The target is a bacterial helix-turn-helix transcriptional regulator.

Target sequence: MAAPDPRSFLPLKPVDLEMLLALAEQDLHGYGLVQAISEHTDGLLVLDPGNLYRVVKRLLAEALIAEADRETADAAERRKYYRITPLGGRVLAKELDRLRLLVNATSTRQTIKRWTS

Starting minibinder: SDEVVEEARELLEFIVDFYADFDKEAAIDYMRRAEREFLREIDSEEDRERVARVFEEFLREFRKQ

Modelled complex:
């Protein structure tokens, strides 16, 4: 079976983009994901556990993330960690390229100039 | 259905994992809110009763810890 075309996942929901960005940097557990996403978005996106659960479940089902293979290096911590998959990385790269093109488009630059100081 | 009951258990375990290191009371508070939201989306009265029982039993056991 051929790997899915990364473009078939685009455009990403804003929360899915932020999840993949955070996990591209390091493996994280659920609370760590909420912290990373809040920090990266300057508090614009703060997930509660239920919202996070639904996002994690969706991204796992799409194979964009996976549970990290973790032996308990710290016996006191048993939290599940997540990692970005190779497919998740390719999807993230395509989305970032799409957004780069959007931000750099002439009409977008004209809009930014018109509506910002 | 058995799928909705299993999803409720998965959610509860996710909430415990999320709060595990630092705030049992926050976990309990969130579980109560999550129950309301979860039950609202269930059409079958039988499934609502089964899921409500899962939440009640899970919370009872979690509080003992």
């Amino acid at each position: 079976m051929a790997a899915p075309d990364p473009r078939s996942f685009l455009p990403l929901k804003p929360v899915d983009l932020e999840m993949l960005l955070a996990l591209a940097e390091q493996d994280l557990h659920g609370y760590g994901l909420v912290q990373a996403i809040s920090e990266h978005t300057d508090g614009l996106l703060v997930l509660d556990p239920g919202n996070l659960y639904r996002v994690v479940k969706r991204l796992l089902a799409e194979a964009l993330i996976a549970e990290a293979d973790r032996e308990t290096a710290d016996a006191a911590e048993r939290r599940k960690y997540y990692r970005i998959t190779p497919l998740g990385g390719r999807v993230l790269a395509k989305e970032l390229d799409r957004l780069r093109l959007l931000v750099n488009a002439t009409s977008t630059r004209q809009t930014i100039k018109r509506w910002t100081s | 259905s058995d799928e909705v009951v299993e999803e409720a258990r998965e959610l509860l375990e996710f909430i415990v994992d999320f709060y595990a290191d630092f705030d049992k009371e926050a976990a309990i508070d969130y579980m109560r809110r999550a129950e309301r939201e979860f039950l609202r989306e269930i059409d079958s009265e039988e499934d609502r009763e089964r899921v409500a029982r899962v939440f009640e039993e899970f919370l009872r056991e979690f509080r003992k810890q």

Every structure and binding outcome here was computed, and none was measured.

## Trial 1

Phe18Tyr/Asp21Ala/Tyr30Phe was made on the starting design, the initial reference. Binder Phe18 sat against target Gly30, Tyr31, Val34, Pro49 and Leu52, while Asp21 lay near target Glu77 and Tyr30 hydrogen-bonded to target Asp48 and the Gly50 backbone.

Predicted affinity declined from the reference. Both rings kept their packing, but position 30 lost its hydrogen bonds, Ala21 made no steady contact and binder Phe22 left target Tyr31. Adding one hydroxyl or removing the other could have been responsible.

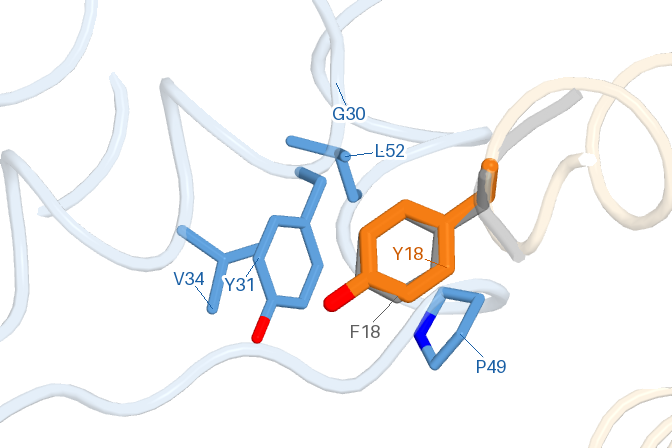
Phe18Tyr beside target Tyr31, Val34 and Leu52, with the old side chain gray, the new one orange and target residues blue. In every panel, a dashed line is a polar contact in that particular model; the discussion ignores those that don't recur across predictions.

## Trial 2

Asp21Pro/Glu25Arg/Phe62Tyr changed the loop aspartate near target Glu77 and two helical residues without steady target contacts.

The predicted affinity was essentially unaltered. Pro21 grazed target Ala76, Arg25 and Tyr62 stayed out of contact, and binder Phe22 again left target Tyr31. Removing the like-charge pairing brought no evident net gain.

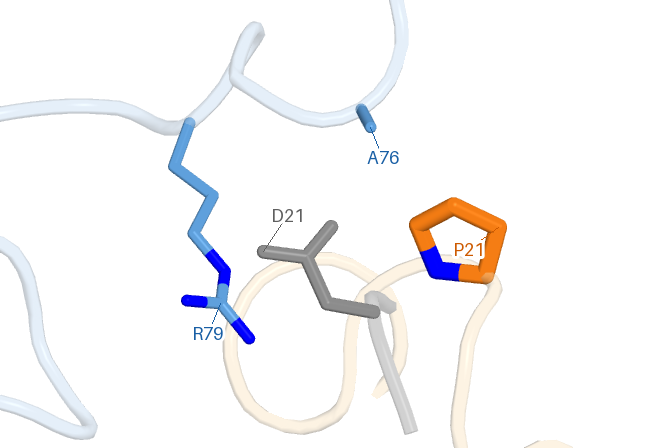
Asp21Pro with target Ala76 and Arg79.

## Trial 3

Phe22Gly/Tyr30Phe removed the loop ring resting on target Tyr31 and the helix 2 hydroxyl bonded to target Asp48 and Gly50.

With this pair, modelled binding held steady. Gly22 lost contact, while Phe30 still covered target Asp48, Pro49 and Gly50 without hydrogen bonds. Both removed groups appeared dispensable in this combination.

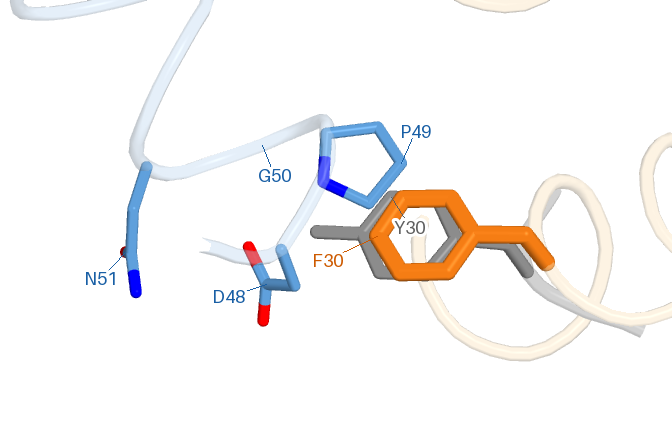
Tyr30Phe with target Asp48, Pro49 and Gly50.

## Trial 4

Glu7Asp/Phe18Met/Phe22Met shortened a helix 1 glutamate that skimmed target Tyr53 and Lys57, and replaced both rings touching target Tyr31.

Computed affinity fell below the reference. Asp7 formed a salt bridge with target Lys57, but Met22 made no steady contact, and Met18 lost target Tyr31, Val34 and the backbone bond to Arg79. A flexible methionine probably filled this site less well than a broad ring.

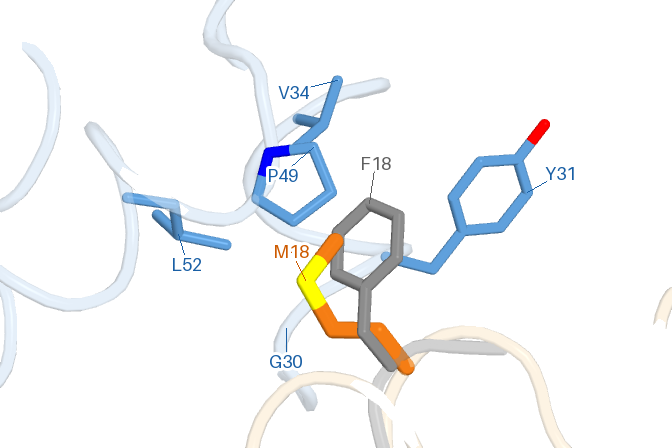
Phe18Met with target Gly30, Tyr31, Val34, Pro49 and Leu52.

## Trial 5

Glu7Tyr/Phe18Leu/Ala20Leu replaced the well-packed Phe18 along with Glu7 and loop residue Ala20, which brushed target Tyr53 and Arg79 respectively.

Predicted affinity was severely compromised. No reliable binding arrangement emerged, so contacts could not explain the drop, although losing the Phe18 ring was a plausible contributor.

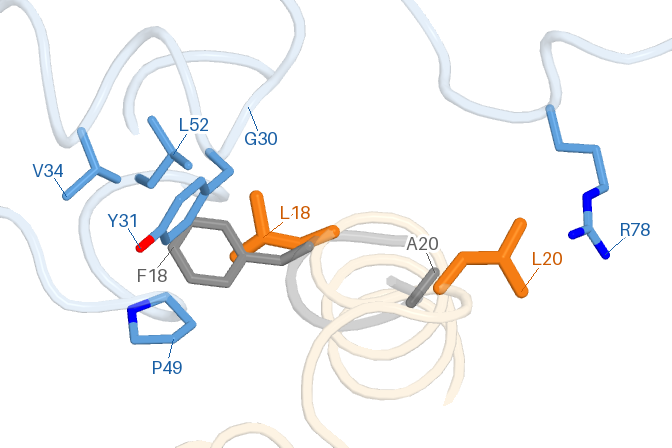
Phe18Leu/Ala20Leu with target Tyr31, Val34, Leu52 and Arg78.

## Trial 6

Phe14Met/Phe18Trp/Tyr19Asn altered the aromatic face of helix 1. Alongside Phe18, Phe14 had rested on target Leu52, Tyr53 and Val56, and Tyr19 on target Pro49.

With these substitutions, predicted binding weakened sharply, and the binder could not be placed with confidence. Tryptophan may have been too bulky, but two neighbouring rings disappeared at the same time.

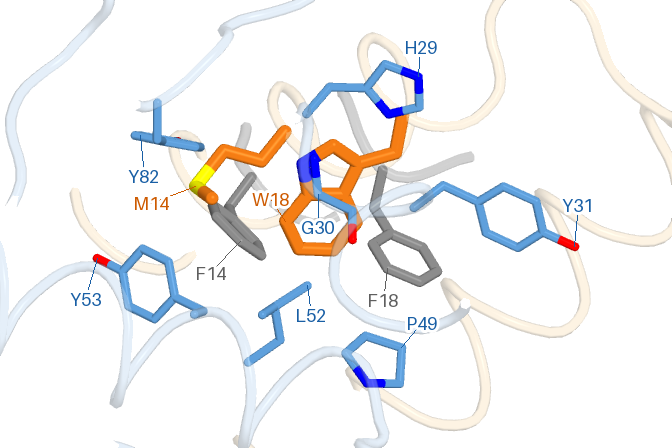
Phe14Met/Phe18Trp with target Tyr31, Pro49, Leu52 and Tyr53.

## Trial 7

Asp17Tyr/Tyr30Leu replaced two hydrogen-bonding residues. Asp17, in helix 1, held target loop residues Arg79 and Lys80, while Tyr30 held target Asp48 and Gly50.

Expected affinity dropped far below the reference, and the complex was too uncertain to interpret. Disturbing polar anchors on both helices may have been too much.

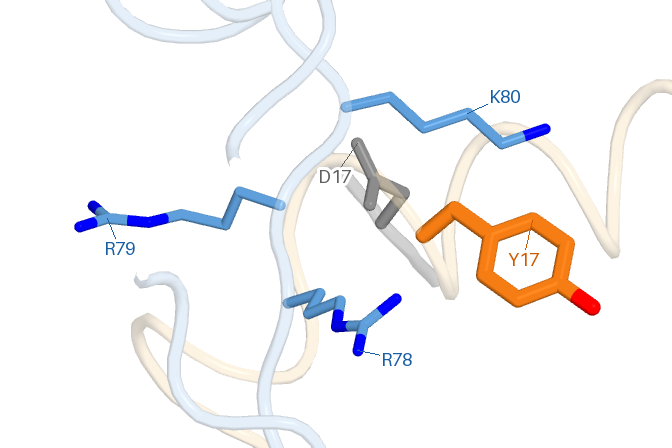
Asp17Tyr with target Arg78, Arg79 and Lys80.

## Trial 8

Glu7Asp/Glu10Leu changed the lightly engaged Glu7 and its helix 1 neighbour Glu10, which hydrogen-bonded to target Tyr53 and paired with target Lys57.

Computed affinity was compromised. Leu10 kept only the packing on target Tyr53, while binder Asp7 and Glu3 bridged to target Lys57. Binder Asp17 lost its hydrogen bonds to target Arg79 and Lys80, which perhaps outweighed the new salt bridges.

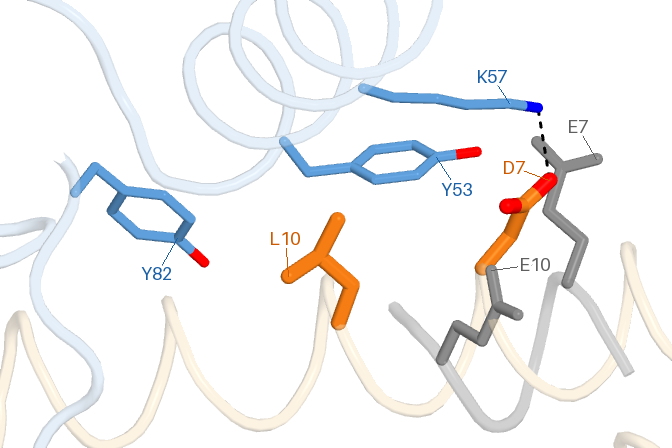
Glu7Asp/Glu10Leu with target Tyr53, Lys57 and Tyr82.

## Trial 9

Glu7Tyr/Asp17Leu/Tyr30Asp replaced the glutamate near target Tyr53 and the residues anchored to target Lys80 and Asp48.

With this set, modelled binding weakened. Tyr7 lay against target Tyr53 and Lys57, but Leu17 reached only target Arg78, and Asp30 only target Pro49. The lost hydrogen bonds probably mattered, and a carboxylate would be expected to repel target Asp48.

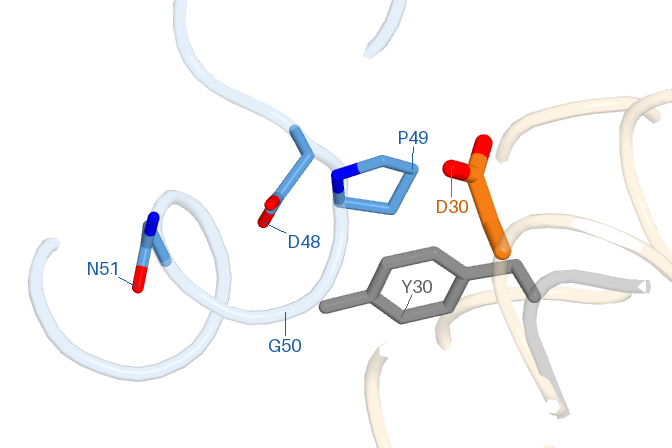
Tyr30Asp with target Asp48, Pro49 and Gly50.

## Trial 10

Glu10Ile/Phe14Met/Phe22Leu changed two residues packed against target Tyr53 and the loop contact with target Tyr31.

Predicted affinity declined steeply from the reference, leaving no trustworthy contacts to inspect. Phe14Met had also featured in trial 6, which suggested that this ring mattered, though neither trial isolated it.

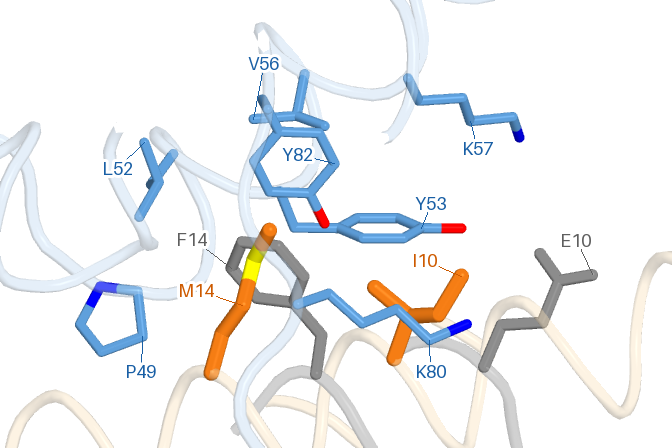
Glu10Ile/Phe14Met with target Leu52, Tyr53, Val56 and Lys57.

## Trial 11

Glu7Val/Leu11Phe/Tyr30Ile altered two helix 1 residues beside target Tyr53 and the tyrosine covering target Asp48, Pro49 and Gly50.

Modelled affinity was heavily compromised. Phe11 still packed against target Tyr53 and Val7 grazed it, but Ile30 only brushed target Pro49. A short, branched side chain probably could not replace the flat ring, and binder Asp17 also lost its backbone bond to target Arg79.

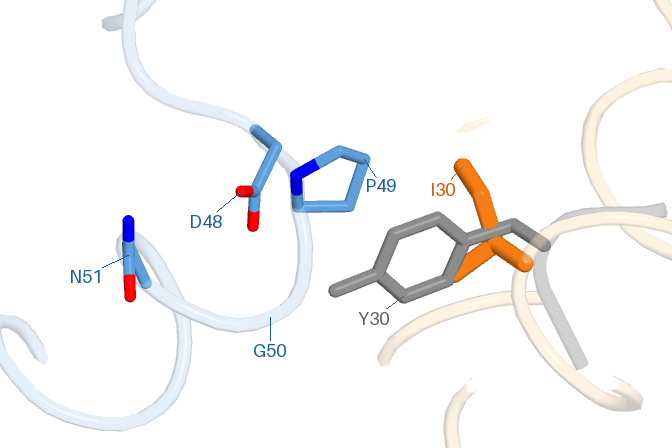
Tyr30Ile with target Asp48, Pro49 and Gly50.

## Trial 12

Glu10Arg/Ala20Gly reversed the charge of the residue bonded to target Tyr53 and Lys57, and removed a methyl group near target Arg79.

With this pair, predicted binding improved, and the variant became the reference. Arg10 packed against target Tyr53 without the old polar bonds, while binder Glu7 took over the hydrogen bond to that tyrosine. Gly20 still only grazed target Arg79. The gain may have come from better engagement of Glu7 or from a more accommodating loop.

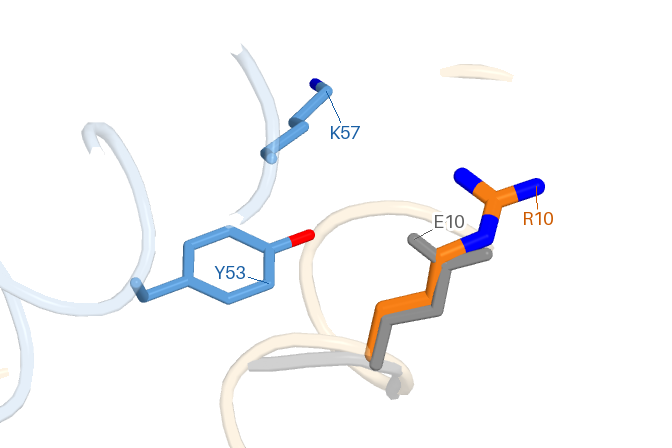
Glu10Arg with target Tyr53 and Lys57.

## Trial 13

Glu7Ala/Tyr19Arg was made on the new reference. There, Glu7 bonded to target Tyr53 and Lys57, while Tyr19 rested on target Pro49 and made a backbone bond to target Arg79.

Computed affinity fell far below the reference, with no dependable placement. Alanine could not make those polar bonds, and arginine may have been unwelcome near the target's basic loop, but their effects could not be separated.

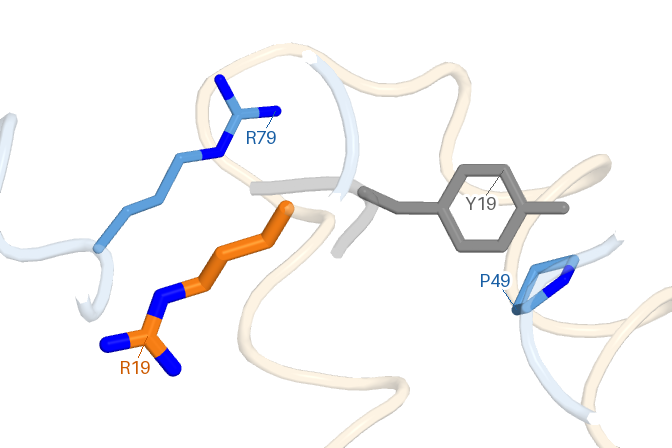
Tyr19Arg laid onto the earlier design's pose, with target Pro49 and Arg79.

## Trial 14

Glu7Phe/Phe22Leu/Arg33Gln replaced the same bonded glutamate, a loop ring now skimming target Arg79, and a helix 2 arginine without steady target contact.

Predicted affinity was reduced. Phe7 lay against target Tyr53 and Arg54, Leu22 met target Tyr31, and Gln33 brushed target Asp48. The added packing apparently did not make up for losing Glu7's polar bonds and the backbone bond from binder Asp17 to target Arg79.

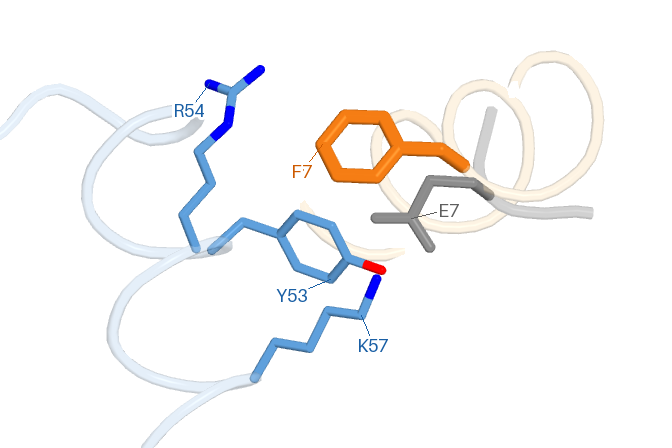
Glu7Phe with target Tyr53, Arg54 and Lys57.

## Trial 15

Tyr30Phe/Glu57Asp removed the hydroxyl bonded to target Asp48 and Gly50 and shortened a helix 3 residue outside the interface.

With these substitutions, expected binding weakened. Phe30 kept its packing but lost the hydrogen bonds, and Asp57 stayed out of contact. This pointed to a useful hydroxyl, although the neutral trial 3 suggested that its value depended on context.

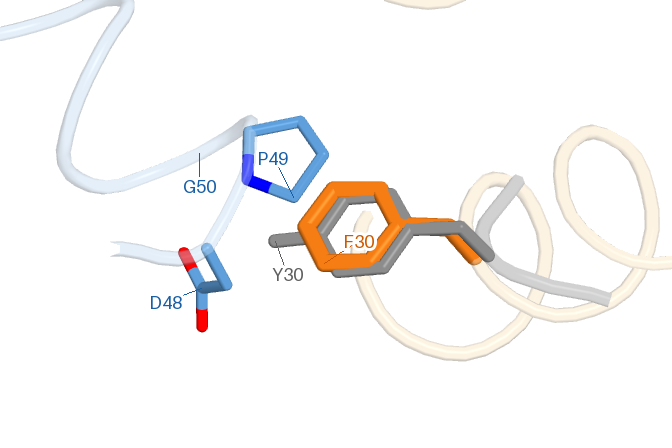
Tyr30Phe with target Asp48, Pro49 and Gly50.

## Trial 16

Phe14Leu/Ile15Pro/Phe22Leu replaced the ring on target Leu52, Tyr53 and Val56, plus residues lightly touching target Pro49 and Arg79.

Modelled affinity showed a large decline from the reference, and no convincing complex emerged. Proline lacks the backbone NH needed within a helix, so it may have distorted helix 1, compounding the loss of Phe14.

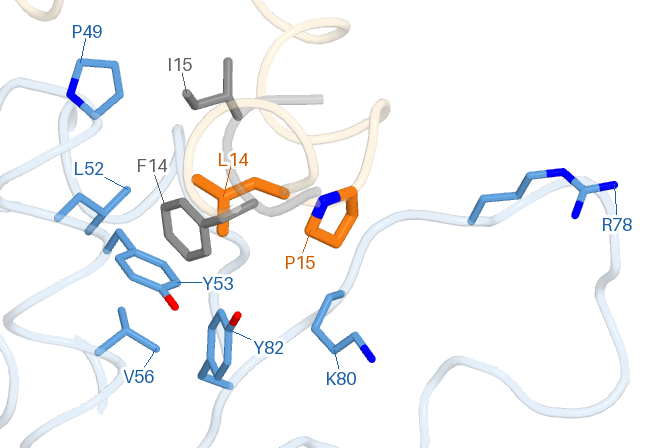
Phe14Leu/Ile15Pro with target Pro49, Leu52, Tyr53 and Val56.

## Trial 17

Asp21Pro/Ala26Gly/Arg33Lys changed a loop residue grazing target Ala76 and two helix 2 residues with no steady target contact.

Predicted affinity was improved, and this variant became the reference. Lys33 formed a salt bridge with target Asp48, Pro21 still grazed target Ala76, and Gly26 stayed out of contact. The bridge was the likeliest explanation, since Asp21Pro had appeared in the neutral trial 2, but it was never tested alone.

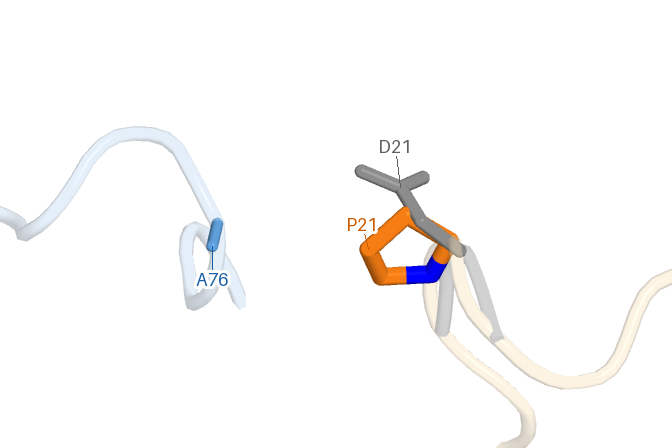
Asp21Pro with target Ala76.

## Trial 18

Arg9Lys/Arg63Ala changed arginines in helices 1 and 3, neither in steady contact with the target.

With this pair, computed binding held steady, and the reference was kept. Neither new residue engaged the target, which probably explained the tolerance, although binder Phe22 settled against target Arg79.

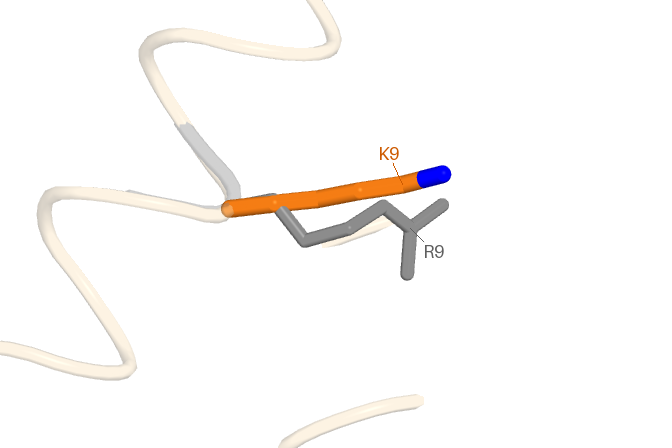
Arg9Lys, with no target residue close enough to be drawn.

## Trial 19

Phe18Met/Gly20Tyr replaced the ring seated against target Tyr31 and Val34, and the glycine beside target Arg79.

Predicted affinity dropped far below the reference. Met18 kept only target Gly30, Pro49 and Leu52, as in trial 4. Tyr20 met target Arg78, while binder Asp17 lost its hold on target Arg79 and Lys80. Poorer packing and a bulky loop residue may both have contributed.

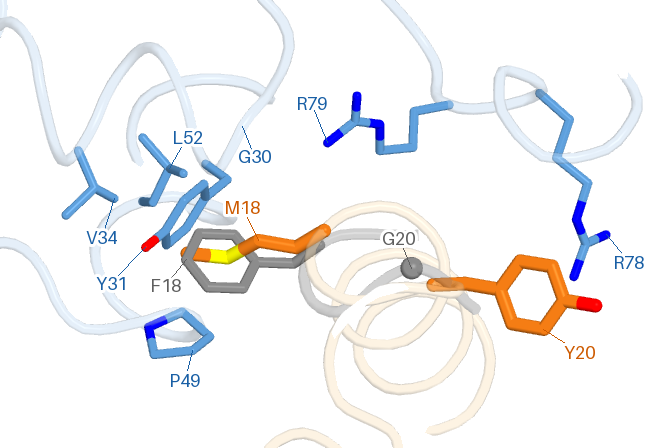
Phe18Met/Gly20Tyr with target Tyr31, Val34, Arg78 and Arg79.

## What the predictions favored

The best design came from trial 17 and carried Glu10Arg/Ala20Gly/Asp21Pro/Ala26Gly/Arg33Lys. It had a confidently modelled interface and was predicted to bind far better than the start.

Final sequence: SDEVVEEARRLLEFIVDFYGPFDKEGAIDYMRKAEREFLREIDSEEDRERVARVFEEFLREFRKQ

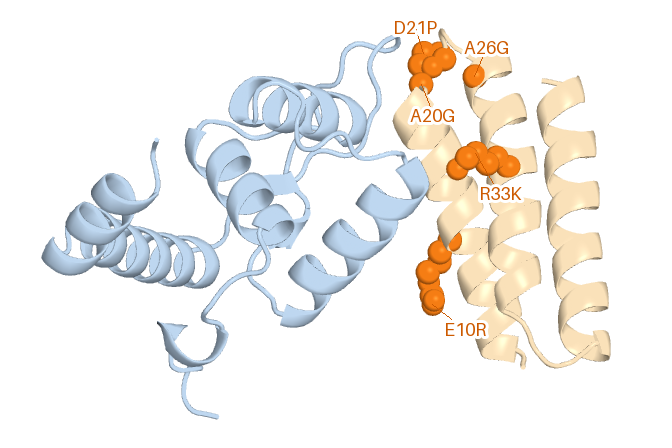
The final complex, with the target pale blue, the binder pale orange and side chains that differ from the start as orange spheres.

The predictions favored an aromatic face on helix 1, with Phe14 on target Leu52, Tyr53 and Val56, Phe18 among target Gly30, Tyr31, Val34, Pro49 and Leu52, and Tyr19 on target Pro49. Binder Arg10 and Leu11 added packing against target Tyr53.

Around that core, they favored polar anchors: Glu7 for target Tyr53 and Lys57, Asp17 for target Arg79 and Lys80, Tyr30 with its ring and hydroxyl for target Asp48 through Gly50, and Lys33 for target Asp48. Glycine at binder position 20 and proline at 21 suited the loop, while position 22 appeared less critical.

Since substitutions always came in groups, individual preferences remained inferences. The predictions disfavored replacing the helix 1 aromatics, exchanging polar anchors for hydrophobic residues, removing the ring at position 30, adding bulk at position 20 and putting proline inside helix 1.